# Antibody edits at the surface of a DUF192 protein

The target was a DUF192 domain-containing protein from Alphaproteobacteria, possibly a single domain of it. Its binding site combined an arginine-bearing helix with loops presenting both hydrophobic and charged side chains.

Target sequence: MEERDVTVVTDDGEQHRFTVEVASTPEQQRRGMMFRESLAPDRGMIFIYEEERVASFWMRNTYIPLDMIFVRADGTIARIAENTIPLSETPYSSLEPVTIVFEIAGGRAAELGIEEGDRLVL

Starting antibody Fv: VH: EVQLVESGAEVKKPGSSVKVSCKASGGTFSKMTITWVRQAPGQGLEWVGGFIILLGVANYAQKFQGRVTITADESTSTAYMELTSLTSEDTAVYYCARLRYEDDELKIPWGQGTLVTVSS VL: DIQLTQSPSSLSASVGDRVTITCQASQDVGADVNWYQQKPGKAPNLLIYDASILQTGVPSRFRGSGSGTDFTFTISSLQPEDIATYYCQQIYNLVMTFGQGTRLEIK

Predicted starting complex, target first:
């Protein structure tokens, strides 16, 4: 899977860098983080849509908790689903149109003070 | 590099219990997902149950619910499958396997199998 | 629970033949179907995952396809060492479901 660096810039100007896997194919997006045993604190995955949409993600076959960060077309964080429950099929929705879903280790957003309104820079 | 080594063959009487071990080498045992599959002679593969060690979550096939317990001992890096109230229909080879996605590939290493024979 | 129905249950073919095995899921499983080869006295060996992705080291004569409920496993040119029983499998939140198997023999 292709990798790239991304940065979250908080309201107060702090920068948090991650090396992410890019889920670009339908198969990669369906698989996501399924069957992963761990996710390092500076690692993650991004799902990029060509057109904005309300994203709906679940934890089927996913054994590790995640923070799901939903990002608008303008790069601002619309919503964060923190510490998603492993194996849960209850969907986590962006609730509004987004172009990126950014997944990191569960609890990591809170640890770094990443909040709605912060920016994801590709 | 992750290897799963199972305990030796066992002969059991109806009504007794069996506990099959699966020792993992390599990797971090506390993060493993271990699953158990059996195969009766001349028959297909049948899932018995699995255990996500990181979460402390086990799940069992409905057929075995109430008769099977899957556990893990982190100090010895060993998973166990215990099946009670044995009948001749439980005669099978019992495999453990590890389920994980790593390095852009789904990997499922299997143990060598443990023959359990139930006869009167 | 998800059920997998494999067809046929057995077949005989000649070396060089194209072999086709199908697997039907009782509900939509996306592409979450795996294929195993099992030789007598041995543990199953994963050949294909996510319906179509070959494990590293699996010969290119093996192929998988399908999505949703209908899946196909194909050997493009049967070799003597391909005598085995083949299983489709699905994983759903730790639960593994296997097809009943297809025993493949050489004529």
């Amino acid at each position: 899977m292709e990798e790239r660096d991304v940065t979250v810039v908080t309201d107060d100007g702090e920068q948090h860098r991650f090396t992410v896997e890019v889920a670009s194919t339908p198969e990669q997006q369906r698989r996501g983080m399924m069957f992963r045993e761990s996710l390092a604190p500076d690692r993650g995955m991004i799902f990029i849509y060509e057109e904005e949409r309300v994203a709906s993600f679940w934890m089927r076959n996913t054994y590790i908790p995640l923070d799901m960060i939903f990002v608008r077309a303008d790069g601002t964080i619309a919503r964060i689903a923190e510490n998603t429950i492993p194996l849960s099929e209850t969907p986590y929705s962006s609730l509004e149109p987004v172009t990126i879903v950014f997944e990191i280790a569960g609890g990591r957003a809170a640890e770094l003070g990443i909040e709605e309104g912060d920016r994801l820079v590709l | 590099e992750v290897q799963l080594v199972e305990s030796g063959a066992e002969v059991k009487k109806p009504g007794s219990s069996v506990k099959v071990s699966c020792k993992a080498s390599g990797g971090t045992f506390s993060k493993m997902t271990i699953t158990w599959v059996r195969q009766a002679p001349g028959q297909g593969l049948e899932w018995v149950g699995g255990f996500i060690i990181l979460l402390g979550v086990a799940n069992y096939a409905q057929k075995f619910q109430g008769r099977v317990t899957i556990t893990a001992d982190e100090s010895t890096s060993t998973a166990y499958m215990e099946l009670t109230s044995l009948t001749s229909e439980d005669t099978a080879v019992y495999y453990c396997a590890r389920l994980r996605y790593e390095d852009d590939e789904l990997k499922i290493p299997w143990g060598q199998g443990t023959l359990v024979t139930v006869s009167s | 629970d998800i059920q997998l129905t494999q067809s046929p249950s057995s077949l005989s073919a000649s070396v060089g033949d194209r072999v086709t095995i199908t697997c039907q899921a009782s509900q939509d499983v996306g592409a979450d179907v795996n294929w195993y080869q099992q030789k007598p006295g041995k543990a199953p060996n994963l050949l294909i995952y996510d319906a179509s992705i070959l494990q590293t080291g699996v010969p290119s004569r093996f192929r998988g396809s399908g999505s949703g409920t209908d899946f196909t496993f194909t050997i493009s040119s049967l070799q003597p060492e391909d005598i085995a029983t083949y299983y489709c499998q699905q994983i759903y939140n730790l639960v593994m479901t296997f097809g009943q198997g297809t025993r493949l023999e050489i004529k």

All structures and binding outcomes described here were computational predictions, not measurements. Residues were numbered sequentially along each chain, not by an antibody convention. Each mutant was compared with the parent sequence, meaning the best design at that point.

Initially, heavy-chain CDR-H2 lay against target Tyr63, Pro86 and Leu87, while CDR-H3 reached Met1, Arg31, Phe35 to Glu37, and Tyr63. The light chain's contacts included target Arg31, Arg60, Asn61 and Glu89.

## Heavy-chain Ile52 to Met

Changing heavy-chain Ile52 to Met in CDR-H2 left the modelled interface essentially unchanged. Both side chains packed against target Tyr63 and Leu87, suggesting that this hydrophobic patch could accept a flexible, unbranched partner. The parent sequence was retained.

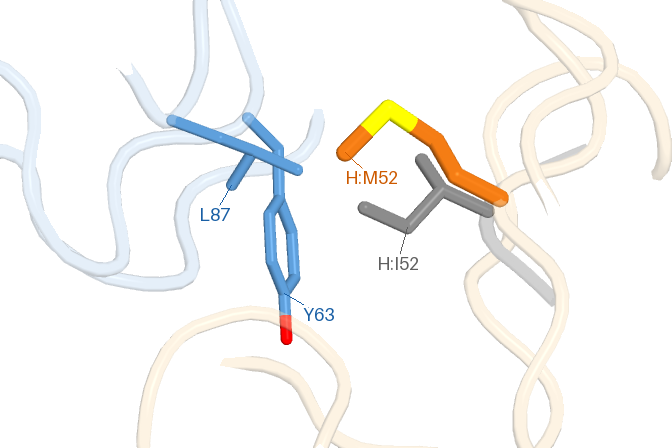
Heavy-chain Ile52 to Met beside target Tyr63 and Leu87, with the old side chain gray, the new one orange and target residues blue. Throughout, dashed lines are the polar contacts of just the one model drawn; the text counts only contacts that most of the models share.

## Light-chain Tyr92 to Arg

Light-chain Tyr92 to Arg, in CDR-L3, was favored by the calculation. The tyrosine had packed against target Arg60 and Glu89 and hydrogen-bonded to the latter. Arginine kept the packing and formed a salt bridge with Glu89. This may have offset its proximity to the like charge of Arg60 and the loss of that residue's salt bridge with light-chain Asp32. The mutant became the parent sequence.

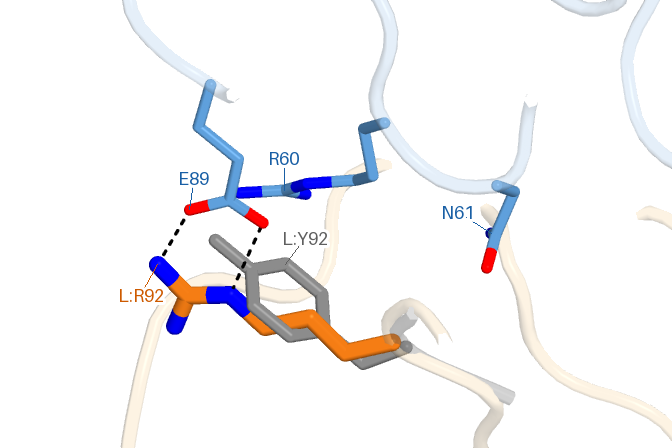
Light-chain Tyr92 to Arg with target Arg60, Asn61 and Glu89.

## Heavy-chain Arg100 to Thr and light-chain Gly30 to Asp

With heavy-chain Arg100 to Thr and light-chain Gly30 to Asp, the modelled interface improved. In CDR-H3, the arginine had only packed against target Glu37, whereas threonine also hydrogen-bonded to it. In CDR-L1, aspartate formed a salt bridge with target Arg30 where glycine had made no stable contact, and light-chain Asp32 regained target Arg60. Either edit could have been responsible, and both were carried forward.

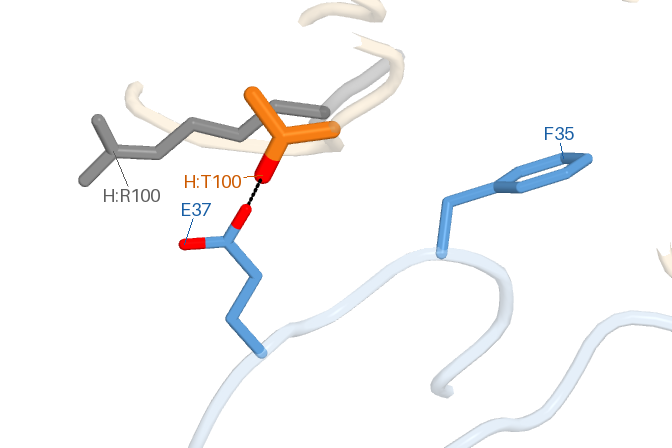
Heavy-chain Arg100 to Thr with target Phe35 and Glu37.

## Heavy-chain Arg98 to Leu and Tyr101 to Leu

The heavy-chain edits Arg98 to Leu and Tyr101 to Leu were predicted to be severely damaging. Position 98 lost its salt bridge with target Glu37. Leu101 still packed against target Phe35 and Arg36, but lacked the tyrosine's contacts with Arg31 and its backbone hydrogen bond to Phe35. CDR-H3 had probably lost two anchors, although their contributions could not be separated. Neither edit was kept.

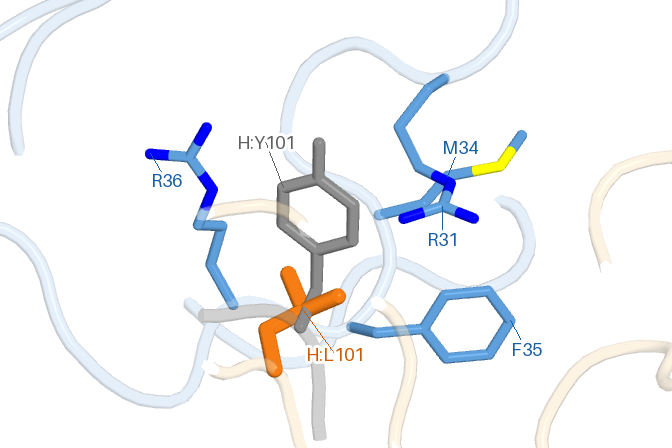
Heavy-chain Tyr101 to Leu with target Arg31, Met34, Phe35 and Arg36.

## Heavy-chain Tyr101 to Asp and Asp104 to Gly

Heavy-chain Tyr101 to Asp together with Asp104 to Gly was predicted to be tolerated, without gain. Asp101 traded ring packing on target Arg31 for salt bridges with Arg31 and Arg36, and preserved the backbone hydrogen bond to Phe35. Gly104 gave up the contacts with target Met1 and the like charge near Glu21, while its backbone hydrogen-bonded to Arg31. Gains and losses apparently balanced, and the parent sequence stood.

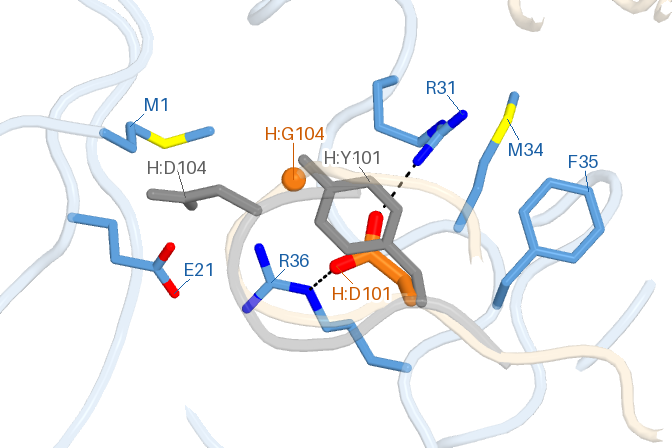
Heavy-chain Tyr101 to Asp and Asp104 to Gly with target Met1, Glu21, Arg31, Met34, Phe35 and Arg36.

## Light-chain Leu94 to Thr

The calculation was indifferent to light-chain Leu94 to Thr. This CDR-L3 leucine had no stable target contact, and threonine only grazed target Leu87. Contacts elsewhere shifted without net effect, and the edit was not adopted.

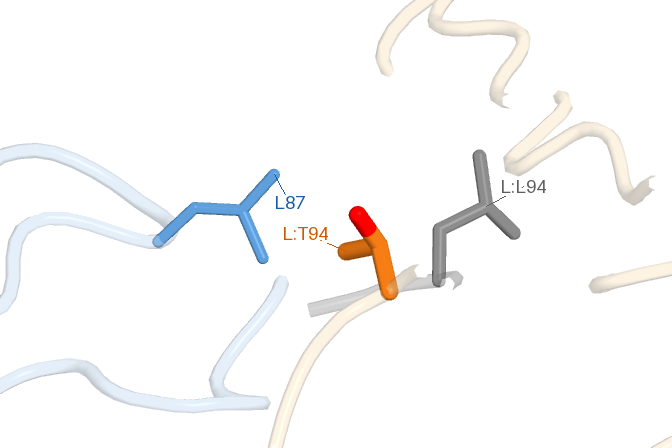
Light-chain Leu94 to Thr beside target Leu87.

## Heavy-chain Arg98 to Tyr and Leu106 to Val

The modelled interface deteriorated with heavy-chain Arg98 to Tyr and Leu106 to Val. Tyrosine replaced the salt bridge to target Glu37 with a hydrogen bond and packing, and heavy-chain Thr100 no longer packed there. Valine, like leucine, rested on target Phe35. Loss of the charge pair was a plausible cause, though the shorter valine could have contributed. Both edits were discarded.

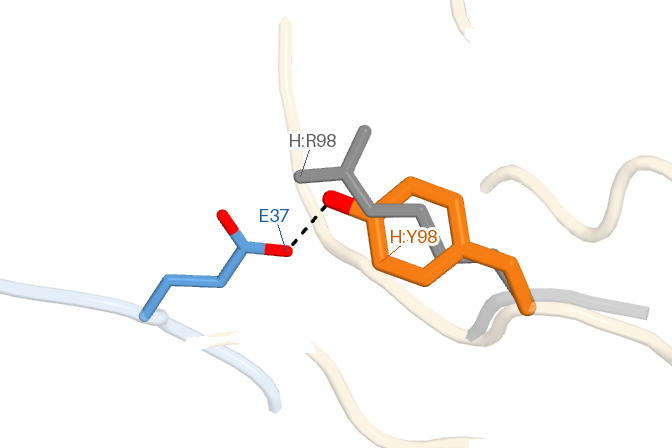
Heavy-chain Arg98 to Tyr beside target Glu37.

## Light-chain Arg92 to Leu

Light-chain Arg92 to Leu made no appreciable difference to the prediction. Leucine kept the packing on target Arg60 while removing both the salt bridge with Glu89 and the like charge beside Arg60, effects that may have cancelled. The earlier gain over tyrosine therefore need not have come from the salt bridge. Arg92 stayed in the parent sequence.

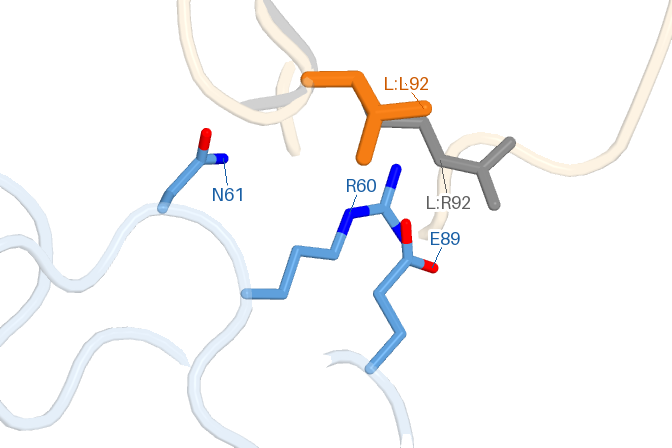
Light-chain Arg92 to Leu with target Arg60, Asn61 and Glu89.

## Light-chain Val29 to Gln

In CDR-L1, light-chain Val29 to Gln was predicted to be neutral. Valine had scarcely reached target Arg60, whereas the glutamine's backbone hydrogen-bonded to it. However, light-chain Asp30 lost its salt bridge with target Arg30, and light-chain Asp32 its bridge with Arg60. The contacts did not explain why this cost so little. The edit was not retained.

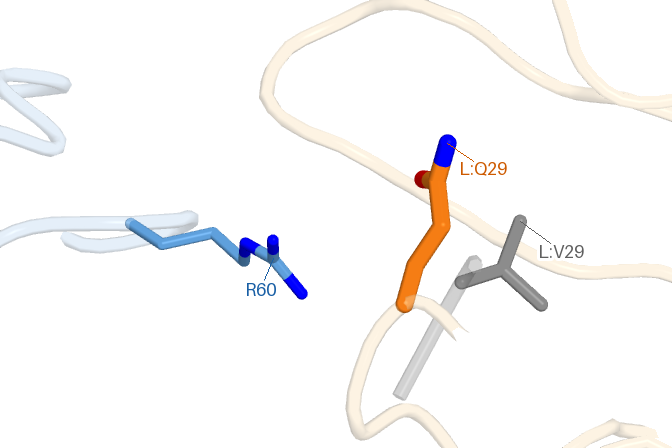
Light-chain Val29 to Gln beside target Arg60.

## Heavy-chain Asp104 to Ile

The calculation disfavored heavy-chain Asp104 to Ile. The aspartate had packed against target Met1 and hydrogen-bonded to its backbone, while isoleucine made only marginal contact. Removing the like charge near target Glu21 evidently did not compensate. Unlike the earlier glycine, isoleucine gained no substitute hydrogen bond, which may explain the decline. Asp104 was kept.

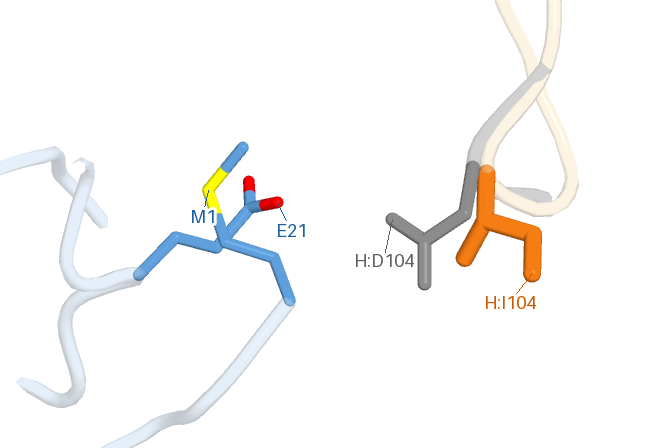
Heavy-chain Asp104 to Ile with target Met1 and Glu21.

## Light-chain Asp32 to Leu and Arg92 to Leu

Combining light-chain Asp32 to Leu with Arg92 to Leu caused the modelled interface to deteriorate sharply. Asp32 had formed salt bridges with target Arg30 and Arg60 and a hydrogen bond with Asn61; leucine merely brushed Met34 and Asn61. Leu92 again kept only its packing on target Arg60, and heavy-chain Tyr101 lost its backbone hydrogen bond to target Phe35. Because Leu92 alone had been tolerated, the result pointed to the loss of the acid between two target arginines. The mutant was rejected.

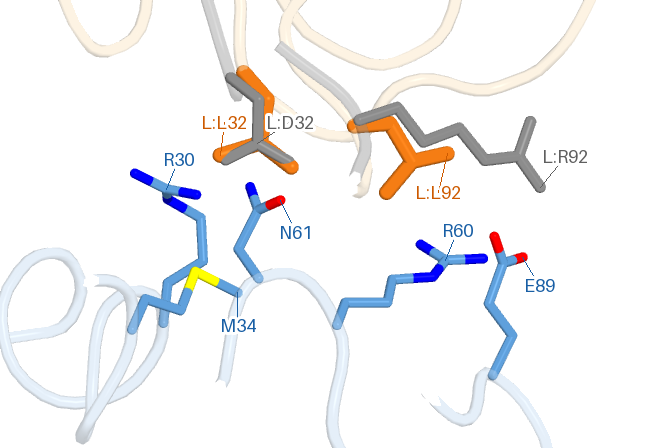
Light-chain Arg92 to Leu and Asp32 to Leu with target Arg30, Met34, Arg60, Asn61 and Glu89.

## Light-chain Leu94 to Ser

Light-chain Leu94 to Ser was predicted to be tolerated but brought no advantage. Serine lay just within reach of target Asn61 and Tyr63, where leucine had made no stable contact. As with threonine, this suggested a peripheral position, and the parent sequence was unchanged.

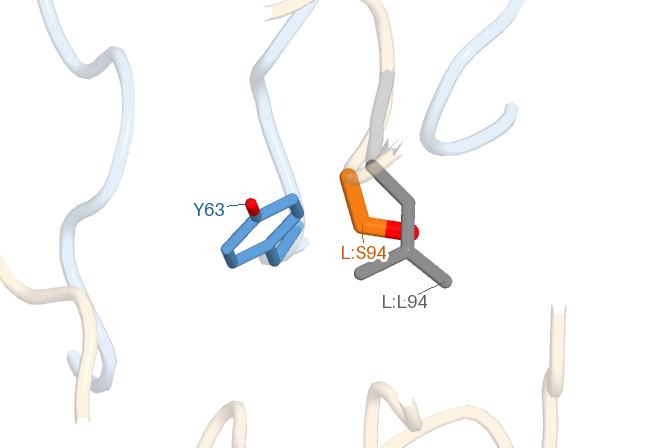
Light-chain Leu94 to Ser beside target Tyr63.

## Heavy-chain Tyr101 to Phe and light-chain Asn93 to Ser

Heavy-chain Tyr101 to Phe with light-chain Asn93 to Ser was predicted to be advantageous. Phenylalanine lost the hydrogen bond to target Arg31 but kept the packing on Arg31, Phe35 and Arg36 and the backbone bond to Phe35. Serine gave up the asparagine's contacts with target Asn61 and Leu87.

Elsewhere, the light-chain Arg92 backbone bonded to target Asn61, light-chain Asp30 replaced Asp32 as the partner of target Arg60, and heavy-chain Leu54 replaced Thr33 against target Tyr63. The gain may have reflected this resettling, but neither edit could be credited alone. Both entered the parent sequence.

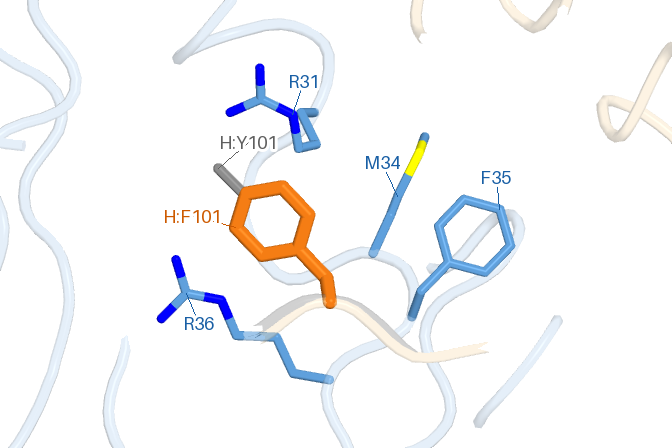
Heavy-chain Tyr101 to Phe with target Arg31, Met34, Phe35 and Arg36.

## Light-chain Asp32 to Tyr and Met96 to Trp

Light-chain Asp32 to Tyr with Met96 to Trp was strongly disfavored by the calculation. Tyrosine packed against target Met34 and Arg60 but forfeited the salt bridge with Arg30. Light-chain Asp30 and Asp50 also lost their bridges to target Arg60 and Arg30, respectively. In CDR-L3, methionine had grazed target Tyr63, and tryptophan made no stable contact. Disruption of the acidic cluster was a likely cause, although the bulky tryptophan may have shared responsibility. Neither edit was kept.

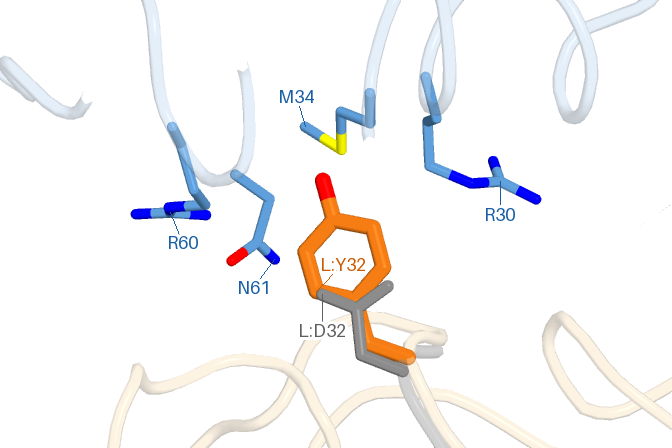
Light-chain Asp32 to Tyr with target Arg30, Met34, Arg60 and Asn61.

## Heavy-chain Phe101 to Asp

With heavy-chain Phe101 to Asp, the modelled interface deteriorated. Aspartate formed salt bridges with target Arg31 and Arg36 and kept the backbone bond to Phe35, but no longer packed against Arg31. Heavy-chain Asp104 also left target Met1 for Arg31. Exposed salt bridges, which compete with water, may have been worth less than the ring's packing. The earlier neutral result for Asp101 had involved Gly104 and a different parent sequence. Phe101 was retained.

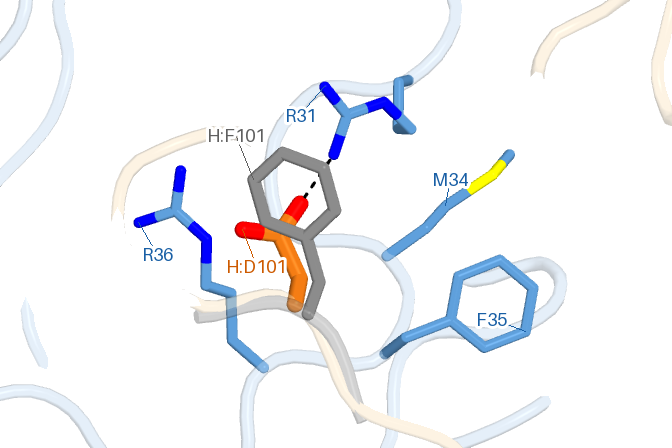
Heavy-chain Phe101 to Asp with target Arg31, Met34, Phe35 and Arg36.

## Heavy-chain Ile52 to Leu and Leu55 to Val

Heavy-chain Ile52 to Leu plus Leu55 to Val was predicted to be damaging. Leu52 preserved the packing on target Tyr63 and Leu87. Val55 reached only Tyr63, losing the leucine's contacts with target Pro86 and Leu87. The shorter side chain was the likelier cause, though it was not tested alone. The mutant was not adopted.

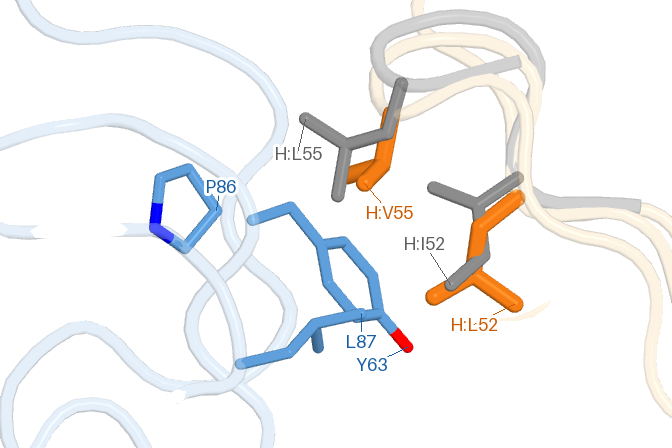
Heavy-chain Leu55 to Val and Ile52 to Leu with target Tyr63, Pro86 and Leu87.

## The best design and what the predictions favored

The best design carried heavy-chain Arg100 to Thr and Tyr101 to Phe, and light-chain Gly30 to Asp, Tyr92 to Arg and Asn93 to Ser. The calculation favored it strongly over the starting antibody and modelled its interface with confidence.

Final sequence: VH: EVQLVESGAEVKKPGSSVKVSCKASGGTFSKMTITWVRQAPGQGLEWVGGFIILLGVANYAQKFQGRVTITADESTSTAYMELTSLTSEDTAVYYCARLTFEDDELKIPWGQGTLVTVSS VL: DIQLTQSPSSLSASVGDRVTITCQASQDVDADVNWYQQKPGKAPNLLIYDASILQTGVPSRFRGSGSGTDFTFTISSLQPEDIATYYCQQIRSLVMTFGQGTRLEIK

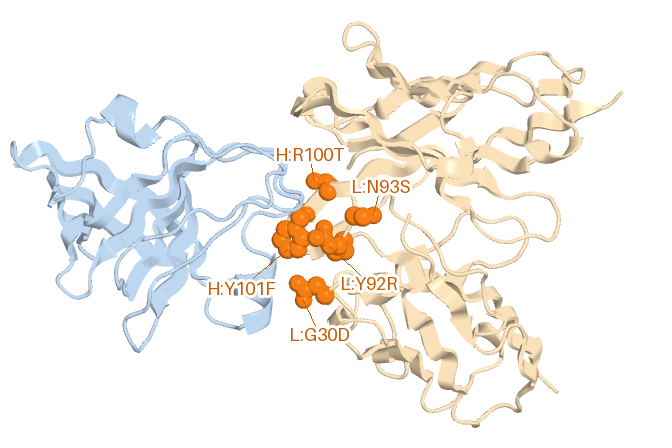
The final complex, with the target pale blue, the binder pale orange and side chains that differ from the start as orange spheres.

The predictions favored acids at light-chain positions 30, 32 and 50, facing target Arg30, Arg31 and Arg60. At target Glu37, they favored heavy-chain Arg98, accompanied by a hydrogen-bonding Thr100. Heavy-chain position 101 did best with an aromatic ring across target Arg31, Phe35 and Arg36 and a backbone hydrogen bond to Phe35. Aliphatic residues at heavy-chain positions 52, 54 and 55 covered target Tyr63, Pro86 and Leu87. Light-chain position 92 accepted arginine or leucine against target Arg60, and position 94 was permissive.

The predictions argued against isoleucine at heavy-chain position 104 and against exchanging heavy-chain Phe101 for an acid. On evidence from paired edits, they also argued against shortening heavy-chain Leu55 and, above all, against removing the charge of heavy-chain Arg98 or light-chain Asp32.